# Nanobody design against copper resistance protein B

The target is copper resistance protein B from Pseudomonadota.

Target sequence (possibly one domain of the protein): MKRTASVIAMVACAGVAHAEPGGVSSVSGPTVRDGETRIEARTVAYDGGALDGTWAHRAQAGHSFTDWWQATLIARASQPDGDDAELRSIGLENRIDFTATRDWPVHFGAQGEYKWGVNGADDEVELKLLMEHQSGPFSARLNLITERALGDGADWENGYAARFMWRASDAFALGVEAFGEIDADAHAAGPRATFRIGDATLGVGYLVGVDEAQADRQVRLGLEWSP

Starting nanobody, numbered sequentially along its chain: DVQLVESGGGLVQPGGSLRLSCAASESFGRFSVLAWYRQGPGEQRELVAVINSELVMKYADSVKGRFTISRDNAKNMVYLLMSNLRPEDTAVYYCNRLNGEPWGQGTQVTVSS

Here is the predicted structure of the unmutated complex.
Amino acid sequence: MKRTASVIAMVACAGVAHAEPGGVSSVSGPTVRDGETRIEARTVAYDGGALDGTWAHRAQAGHSFTDWWQATLIARASQPDGDDAELRSIGLENRIDFTATRDWPVHFGAQGEYKWGVNGADDEVELKLLMEHQSGPFSARLNLITERALGDGADWENGYAARFMWRASDAFALGVEAFGEIDADAHAAGPRATFRIGDATLGVGYLVGVDEAQADRQVRLGLEWSP
Amino acid sequence: DVQLVESGGGLVQPGGSLRLSCAASESFGRFSVLAWYRQGPGEQRELVAVINSELVMKYADSVKGRFTISRDNAKNMVYLLMSNLRPEDTAVYYCNRLNGEPWGQGTQVTVSS
Repeated sequence: MKRTASVIAMVACAGVAHAEPGGVSSVSGPTVRDGETRIEARTVAYDGGALDGTWAHRAQAGHSFTDWWQATLIARASQPDGDDAELRSIGLENRIDFTATRDWPVHFGAQGEYKWGVNGADDEVELKLLMEHQSGPFSARLNLITERALGDGADWENGYAARFMWRASDAFALGVEAFGEIDADAHAAGPRATFRIGDATLGVGYLVGVDEAQADRQVRLGLEWSP
Repeated sequence: DVQLVESGGGLVQPGGSLRLSCAASESFGRFSVLAWYRQGPGEQRELVAVINSELVMKYADSVKGRFTISRDNAKNMVYLLMSNLRPEDTAVYYCNRLNGEPWGQGTQVTVSS
């Protein structure tokens, strides 16, 4: 019966706590290009749920010191509804390209980040395995992620990030992204587009929850400049 | 699976302050959204404050500027600092993941006029 099926569905869904995968996270690629400097800013607006009208921000600068090692300094801030942005962490991220100078069908890398928390944030560590495949105008990325706040009682949290892109021209690509938490069965996905403007790339994205764990929609904006 | 224990409530005069604590038996999750709720006598449980894993925060209009939510993922704790308390803030206060179950016992806050 419809009411019984609805109650069962609501009861099953009522057992799933709300989470918001995504935020200012990205789907990292493994590739390191010797001598490259990358400056990037990202912002996310939360829309329509419990965090409606709030924002999160990230700015970073990185440099590739070899053809296999890149280091990036990252700042993160949050902005409550109608209030000033507040710095939450400074992080140092190191990326290693295991497939540097190789022409394998799948490229691999790893990265680690130490986050120094400020203004109420914990210190944290994050580790990622990075995988990427490109075939003609198509690319696919997968990140397997684990992270932990530093202190007694904290656990390692496991997640993923994935991106599939179609490069329609030298200036435009379109695709999808997904972010999730494996242990809590929380997932968000949505479209992404990128626009190359000279040495800069503008990214826009929109994430929605794939199940009941996600209430807020996320409008994602990013600007990357590689001089 | 997550066990939640609220504490820090009590009797306080108008204008006073209290700090509520919520202890969890395990991690809330990488992307968790945490919340404090309150329930007055004969009322429905209402959302008071939320905080996500990136420390983006939002408050009910009735408490904005007076209450501050915070979280400590290293200790699996969430807090509510309540300042300038009013008789209308009298309620049992609960923490949880947003839309989470089950609920803890809550902690009683009474503001005597």

All structures and outcomes here are computed predictions, with no confirmation by experiment.

## Round 1: R30V, L55H, M57E

In the binder's CDR1, R30 forms salt bridges with target E126 and E147. In CDR2, L55 lies against target R88 and A121, and M57 only grazes the area around R88. With all three mutated, predicted binding is far weaker. The variant cannot be placed reliably on the target, and no single mutation can be blamed. The starting design remains the current lead.

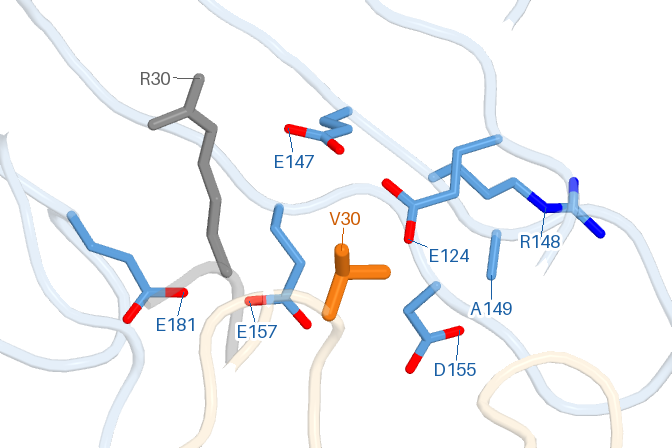
R30V near target E147, R148, A149 and E157, with the old side chain gray, the new one orange and target residues blue. Here and below, any dashes link polar atoms that lie close in one sampled model; only those that persist from model to model count as bonds in the text.

## Round 2: R30V

Besides its salt bridges, binder R30 contacts target I145, E157 and E181. Changing it alone to valine is computed to be strongly unfavorable, and the mutation is dropped. No dependable binding mode emerges. In this background, the arginine probably anchors CDR1 to the acidic strands.

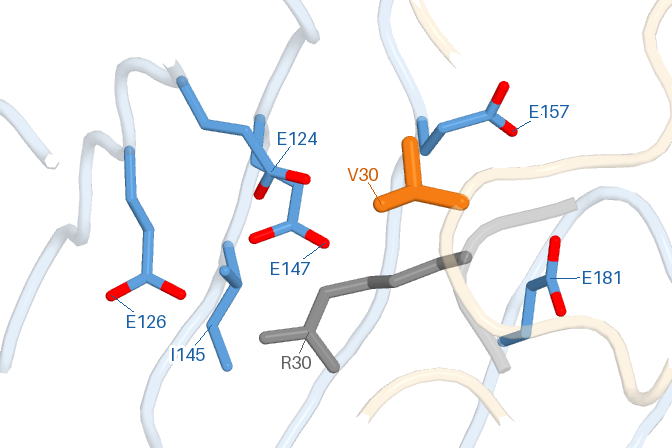
R30V laid onto the earlier design's pose, near target E126, E147, E157 and E181.

## Round 3: F31W, S32A, L55H

Binder F31 rests against target E20, P21, G180 and E181, while S32 brushes H18 and A19. L55 touches target R88 and A121, and its backbone hydrogen-bonds to S78. The triple mutant is predicted to bind more tightly and becomes the current lead.

W31 reaches target G22 in place of G180, A32 stays peripheral, and H55 keeps the leucine's contacts. Binder V33 gains a backbone hydrogen bond with target H18, and framework N73 gains a hydrogen bond to target D122. The larger ring may seat CDR1 better, but none of the mutations is isolated.

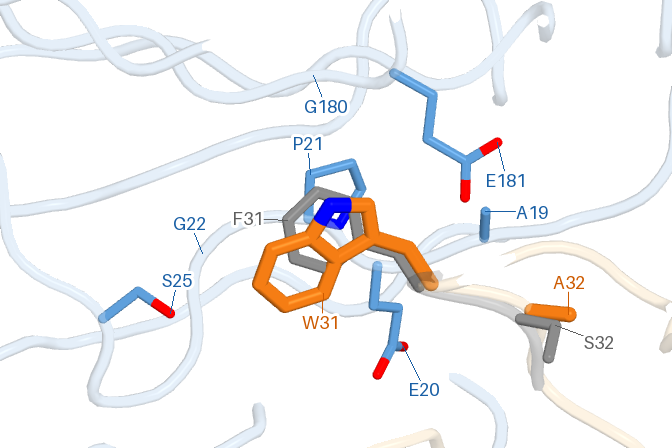
F31W and S32A beside target A19, E20, P21, G22 and E181.

## Round 4: M57E

Binder M57 makes only glancing contact with target L51, T54, P80 and R88. Glutamate here is predicted to be neutral, so the current lead stands. E57 forms a salt bridge with target R88, but binder E54 loses its hydrogen bond to target Y46. That loss, or the cost of stripping water from the charges, may cancel the gain.

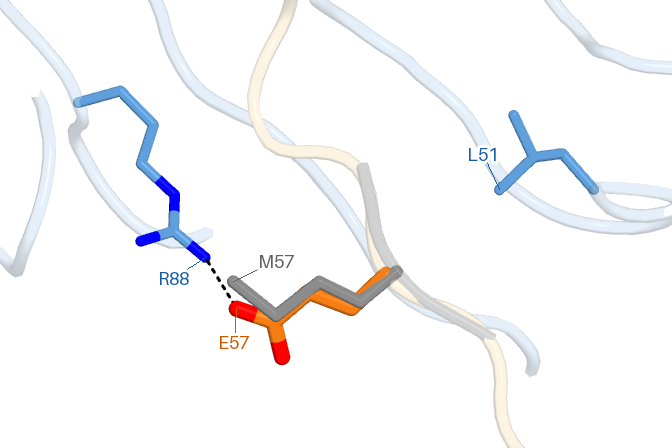
M57E near target L51 and R88.

## Round 5: V33T, M57E, G100A

Binder V33 in CDR1 sits against target H18, A19 and E20. M57 is loosely placed near target R88, and G100 in CDR3 skims target A17. Predicted affinity is essentially unchanged, and the set is not kept. E57 again pairs with R88 and A100 leans on A17, while the more polar T33 loses most of the valine's contact. Gains and losses may balance.

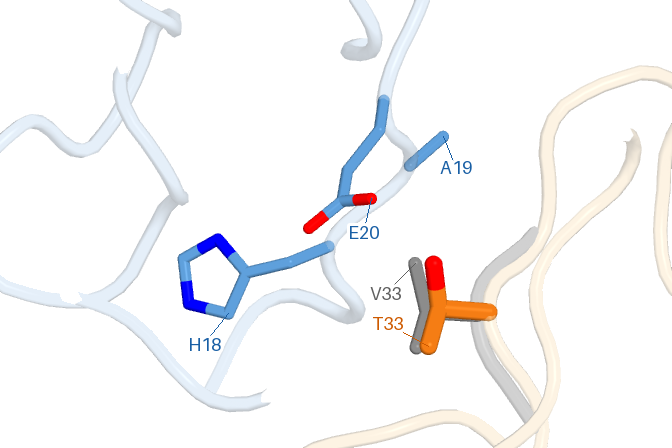
V33T beside target H18, A19 and E20.

## Round 6: L98F

Binder L98 in CDR3 touches target H18 and A50 and shares a backbone hydrogen bond with H18. With phenylalanine, predicted binding is weaker, and leucine stays. F98 keeps the same partners and binder W31 merely trades target G22 for G180, so the contacts do not explain the result.

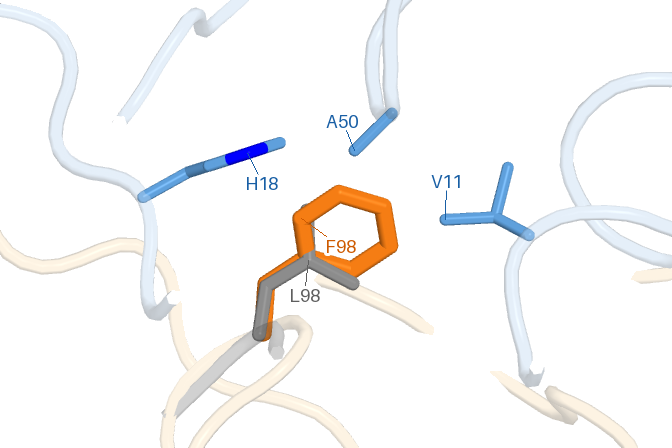
L98F near target V11, H18 and A50.

## Round 7: S27R, R30Y, V50I

Binder S27 in CDR1 hydrogen-bonds to target E157, R30 pairs with target E126 and E147, and V50 in CDR2 meets target A50 and L51. Predicted affinity falls sharply, and the current lead is retained. The variant's position on the target is uncertain. Lost salt bridges or crowding by three larger side chains could contribute, but the effects cannot be separated.

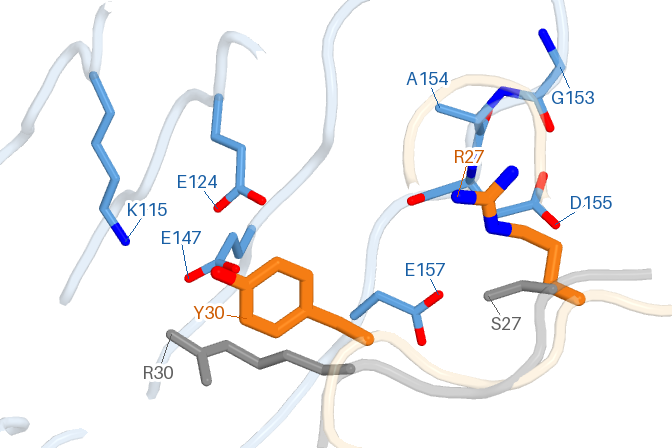
R30Y and S27R laid onto the earlier design's pose, near target E124, E147, D155 and E157.

## Round 8: E101W

Binder E101 in CDR3 has no consistent contact with the target. Tryptophan here is predicted to be deleterious and is not adopted. W101 finds no steady partner either, while hydrogen bonds from binder L98 to target H18 and from binder N76 to target G153 disappear. The effect may be indirect, through the shape of CDR3.

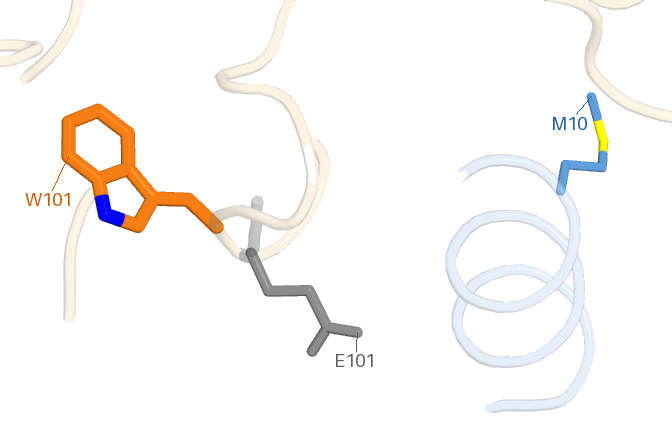
E101W with target M10.

## Round 9: R30V, E54D, H55L

Binder R30 pairs with target E126 and E147 but also lies near the positive K115. E54 in CDR2 hydrogen-bonds to target Y46 and the V24 backbone, and H55 lies against target R88 and A121. This combination is predicted to bind more weakly and is set aside.

V30 settles against target E124, E147, R148 and A149, and binder W31 moves from target E20 and P21 to I145 and E147. L55 keeps the histidine's contacts. The shorter D54 loses the glutamate's hydrogen bonds, a plausible cost, although binder S27 also loses its bond to target E157.

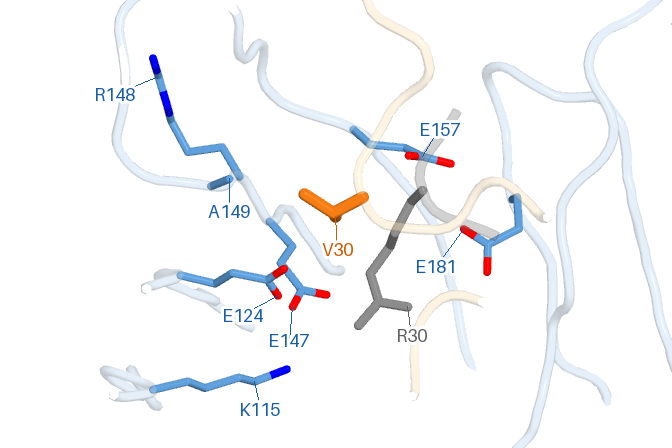
R30V among target K115, E124, E147, R148 and A149.

## Round 10: R97G

Binder R97, at the base of CDR3, touches target A17. Mutating it to glycine is computed to be highly unfavorable, so arginine stays. The variant has no well-defined placement. So modest a contact hardly accounts for this, and glycine may also make the loop too flexible.

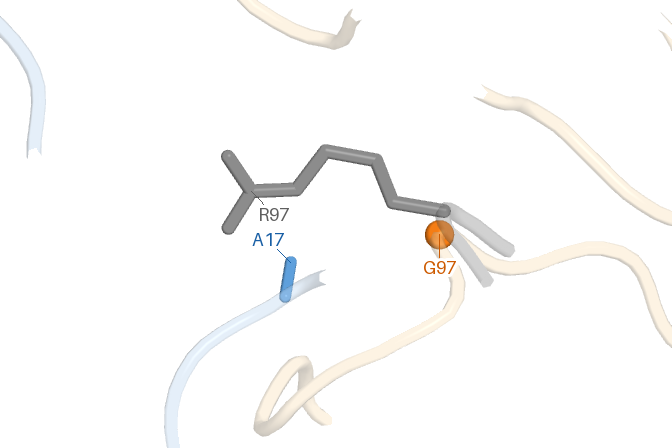
R97G laid onto the earlier design's pose, beside target A17.

## Round 11: R30V, M57E, G100A

Binder R30 still bridges target E126 and E147, M57 grazes target R88, and G100 lies lightly against target A17. Predicted binding is stronger, and all three mutations enter the current lead.

V30 nestles against target E147, R148, A149 and E157, E57 pairs with target R88, and A100 touches target H18. Binder W31 leaves target E20, P21 and G22 to lie against I145 and G159 and hydrogen-bond to E147. Tryptophan may thus take over space that the arginine vacates, using a ring NH that F31 lacked in rounds 1 and 2. A similar shift was not enough in round 9, so the credit belongs to the combination.

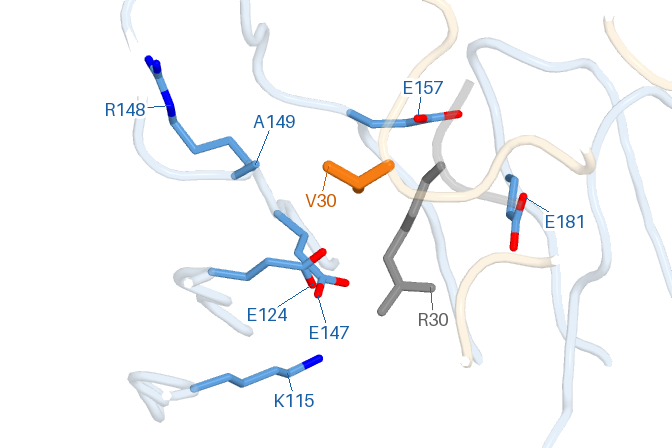
R30V near target E147, R148, A149 and E157.

## Round 12: L98N

Binder L98 now contacts target A50 and Q214. With asparagine, the design is predicted to bind far more weakly, and the current lead holds. No trustworthy arrangement of the complex is found. Together with round 6, this suggests a site suited to a medium-sized aliphatic side chain over a polar or aromatic one.

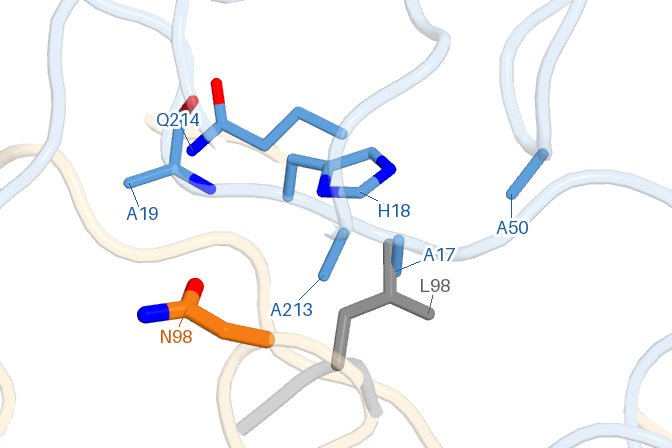
L98N near target H18, A50 and Q214.

## Round 13: V33T, E54D, H55L

Binder V33 rests on target A19 and E20, E54 hydrogen-bonds to target V24 and Y46, and H55 meets target R88 and A121. Predicted affinity falls steeply, and none of these mutations is kept. T33 retains the backbone bond with target H18 but loses the packing, D54 again lacks the glutamate's hydrogen bonds, and L55 preserves the existing contacts. The losses at 33 and 54 are the likelier causes, though neither is tested alone.

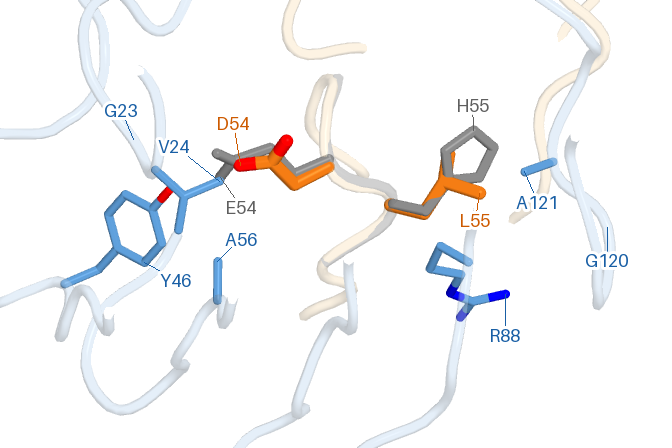
E54D and H55L near target V24, Y46, R88 and A121.

## Round 14: H55W

Binder H55 lies against target R88 and A121, with backbone hydrogen bonds to S78 and R88. Tryptophan is predicted to be beneficial and joins the current lead. It keeps those contacts and extends to target D122 and E124, while binder N76 regains its bond to the target G153 backbone. The broader ring probably covers surface that histidine and leucine cannot reach.

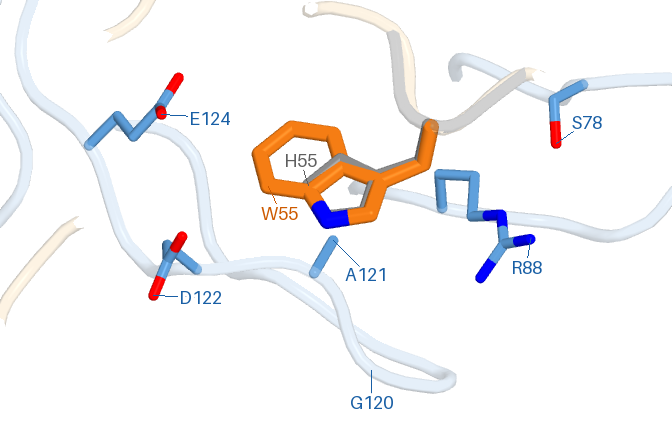
H55W among target S78, R88, A121, D122 and E124.

## Round 15: V50A, L98Y, N99Q

Binder V50 contacts target A50 and L51, L98 also touches target A50, and N99 in CDR3 has no steady partner. The set is computed to be unfavorable, leaving the current lead unchanged. Y98 still meets target A50 and Q99 reaches target Q214, but the binder's new alanine scarcely touches its neighbors. Lost hydrophobic contact or another aromatic residue at 98 could be responsible.

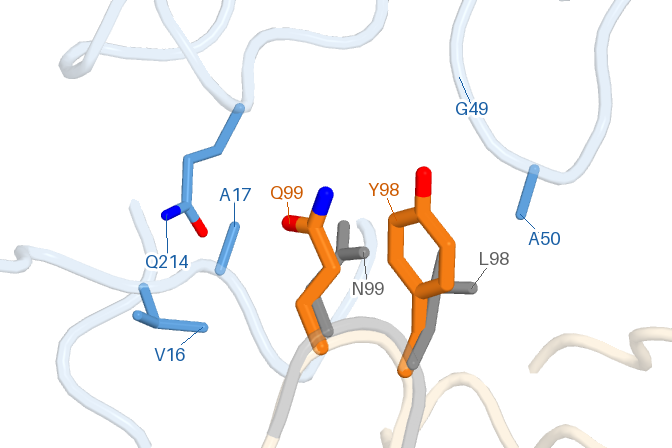
L98Y and N99Q near target A17, G49, A50 and Q214.

## The resulting design

The best design overall comes from round 14 and carries R30V, F31W, S32A, L55W, M57E and G100A. It is predicted to bind far more tightly than the start, with a confidently modelled interface.

Final sequence: DVQLVESGGGLVQPGGSLRLSCAASESFGVWAVLAWYRQGPGEQRELVAVINSEWVEKYADSVKGRFTISRDNAKNMVYLLMSNLRPEDTAVYYCNRLNAEPWGQGTQVTVSS

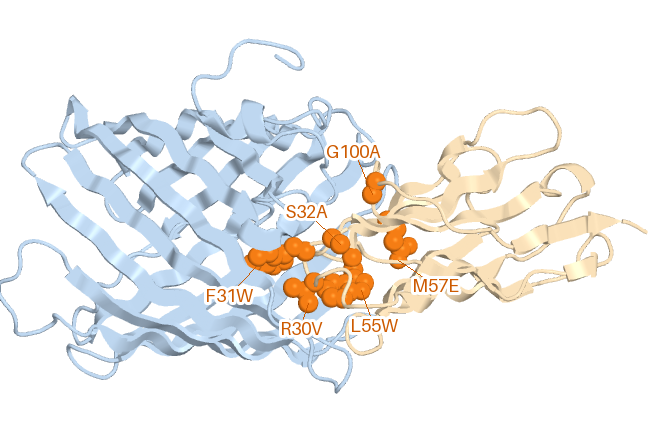
The whole final complex, with the target pale blue, the binder pale orange and side chains that differ from the start as orange spheres.

## What this target wants from a binder

In CDR1, the predictions favor tryptophan at 31 with valine at 30, covering the target strands around I145, E147 and E157. With F31, position 30 appears to need its arginine. V33 supplies nonpolar contact with target A19 and E20.

In CDR2, the clearest preference is a large aromatic side chain at 55, spanning target R88 to E124. Glutamate at 54 has the length to reach target Y46 and V24, and V50 meets target A50 and L51. E57 complements target R88, though it is predicted to be neutral alone. Framework N73 and N76 add hydrogen bonds around target D122 and G153.

In CDR3, the predictions favor keeping R97 and L98. They argue against glycine at 97, asparagine or aromatics at 98, and tryptophan at 101. Shortening 50 or 54 and making 33 polar also look risky, although those mutations appear only in combinations.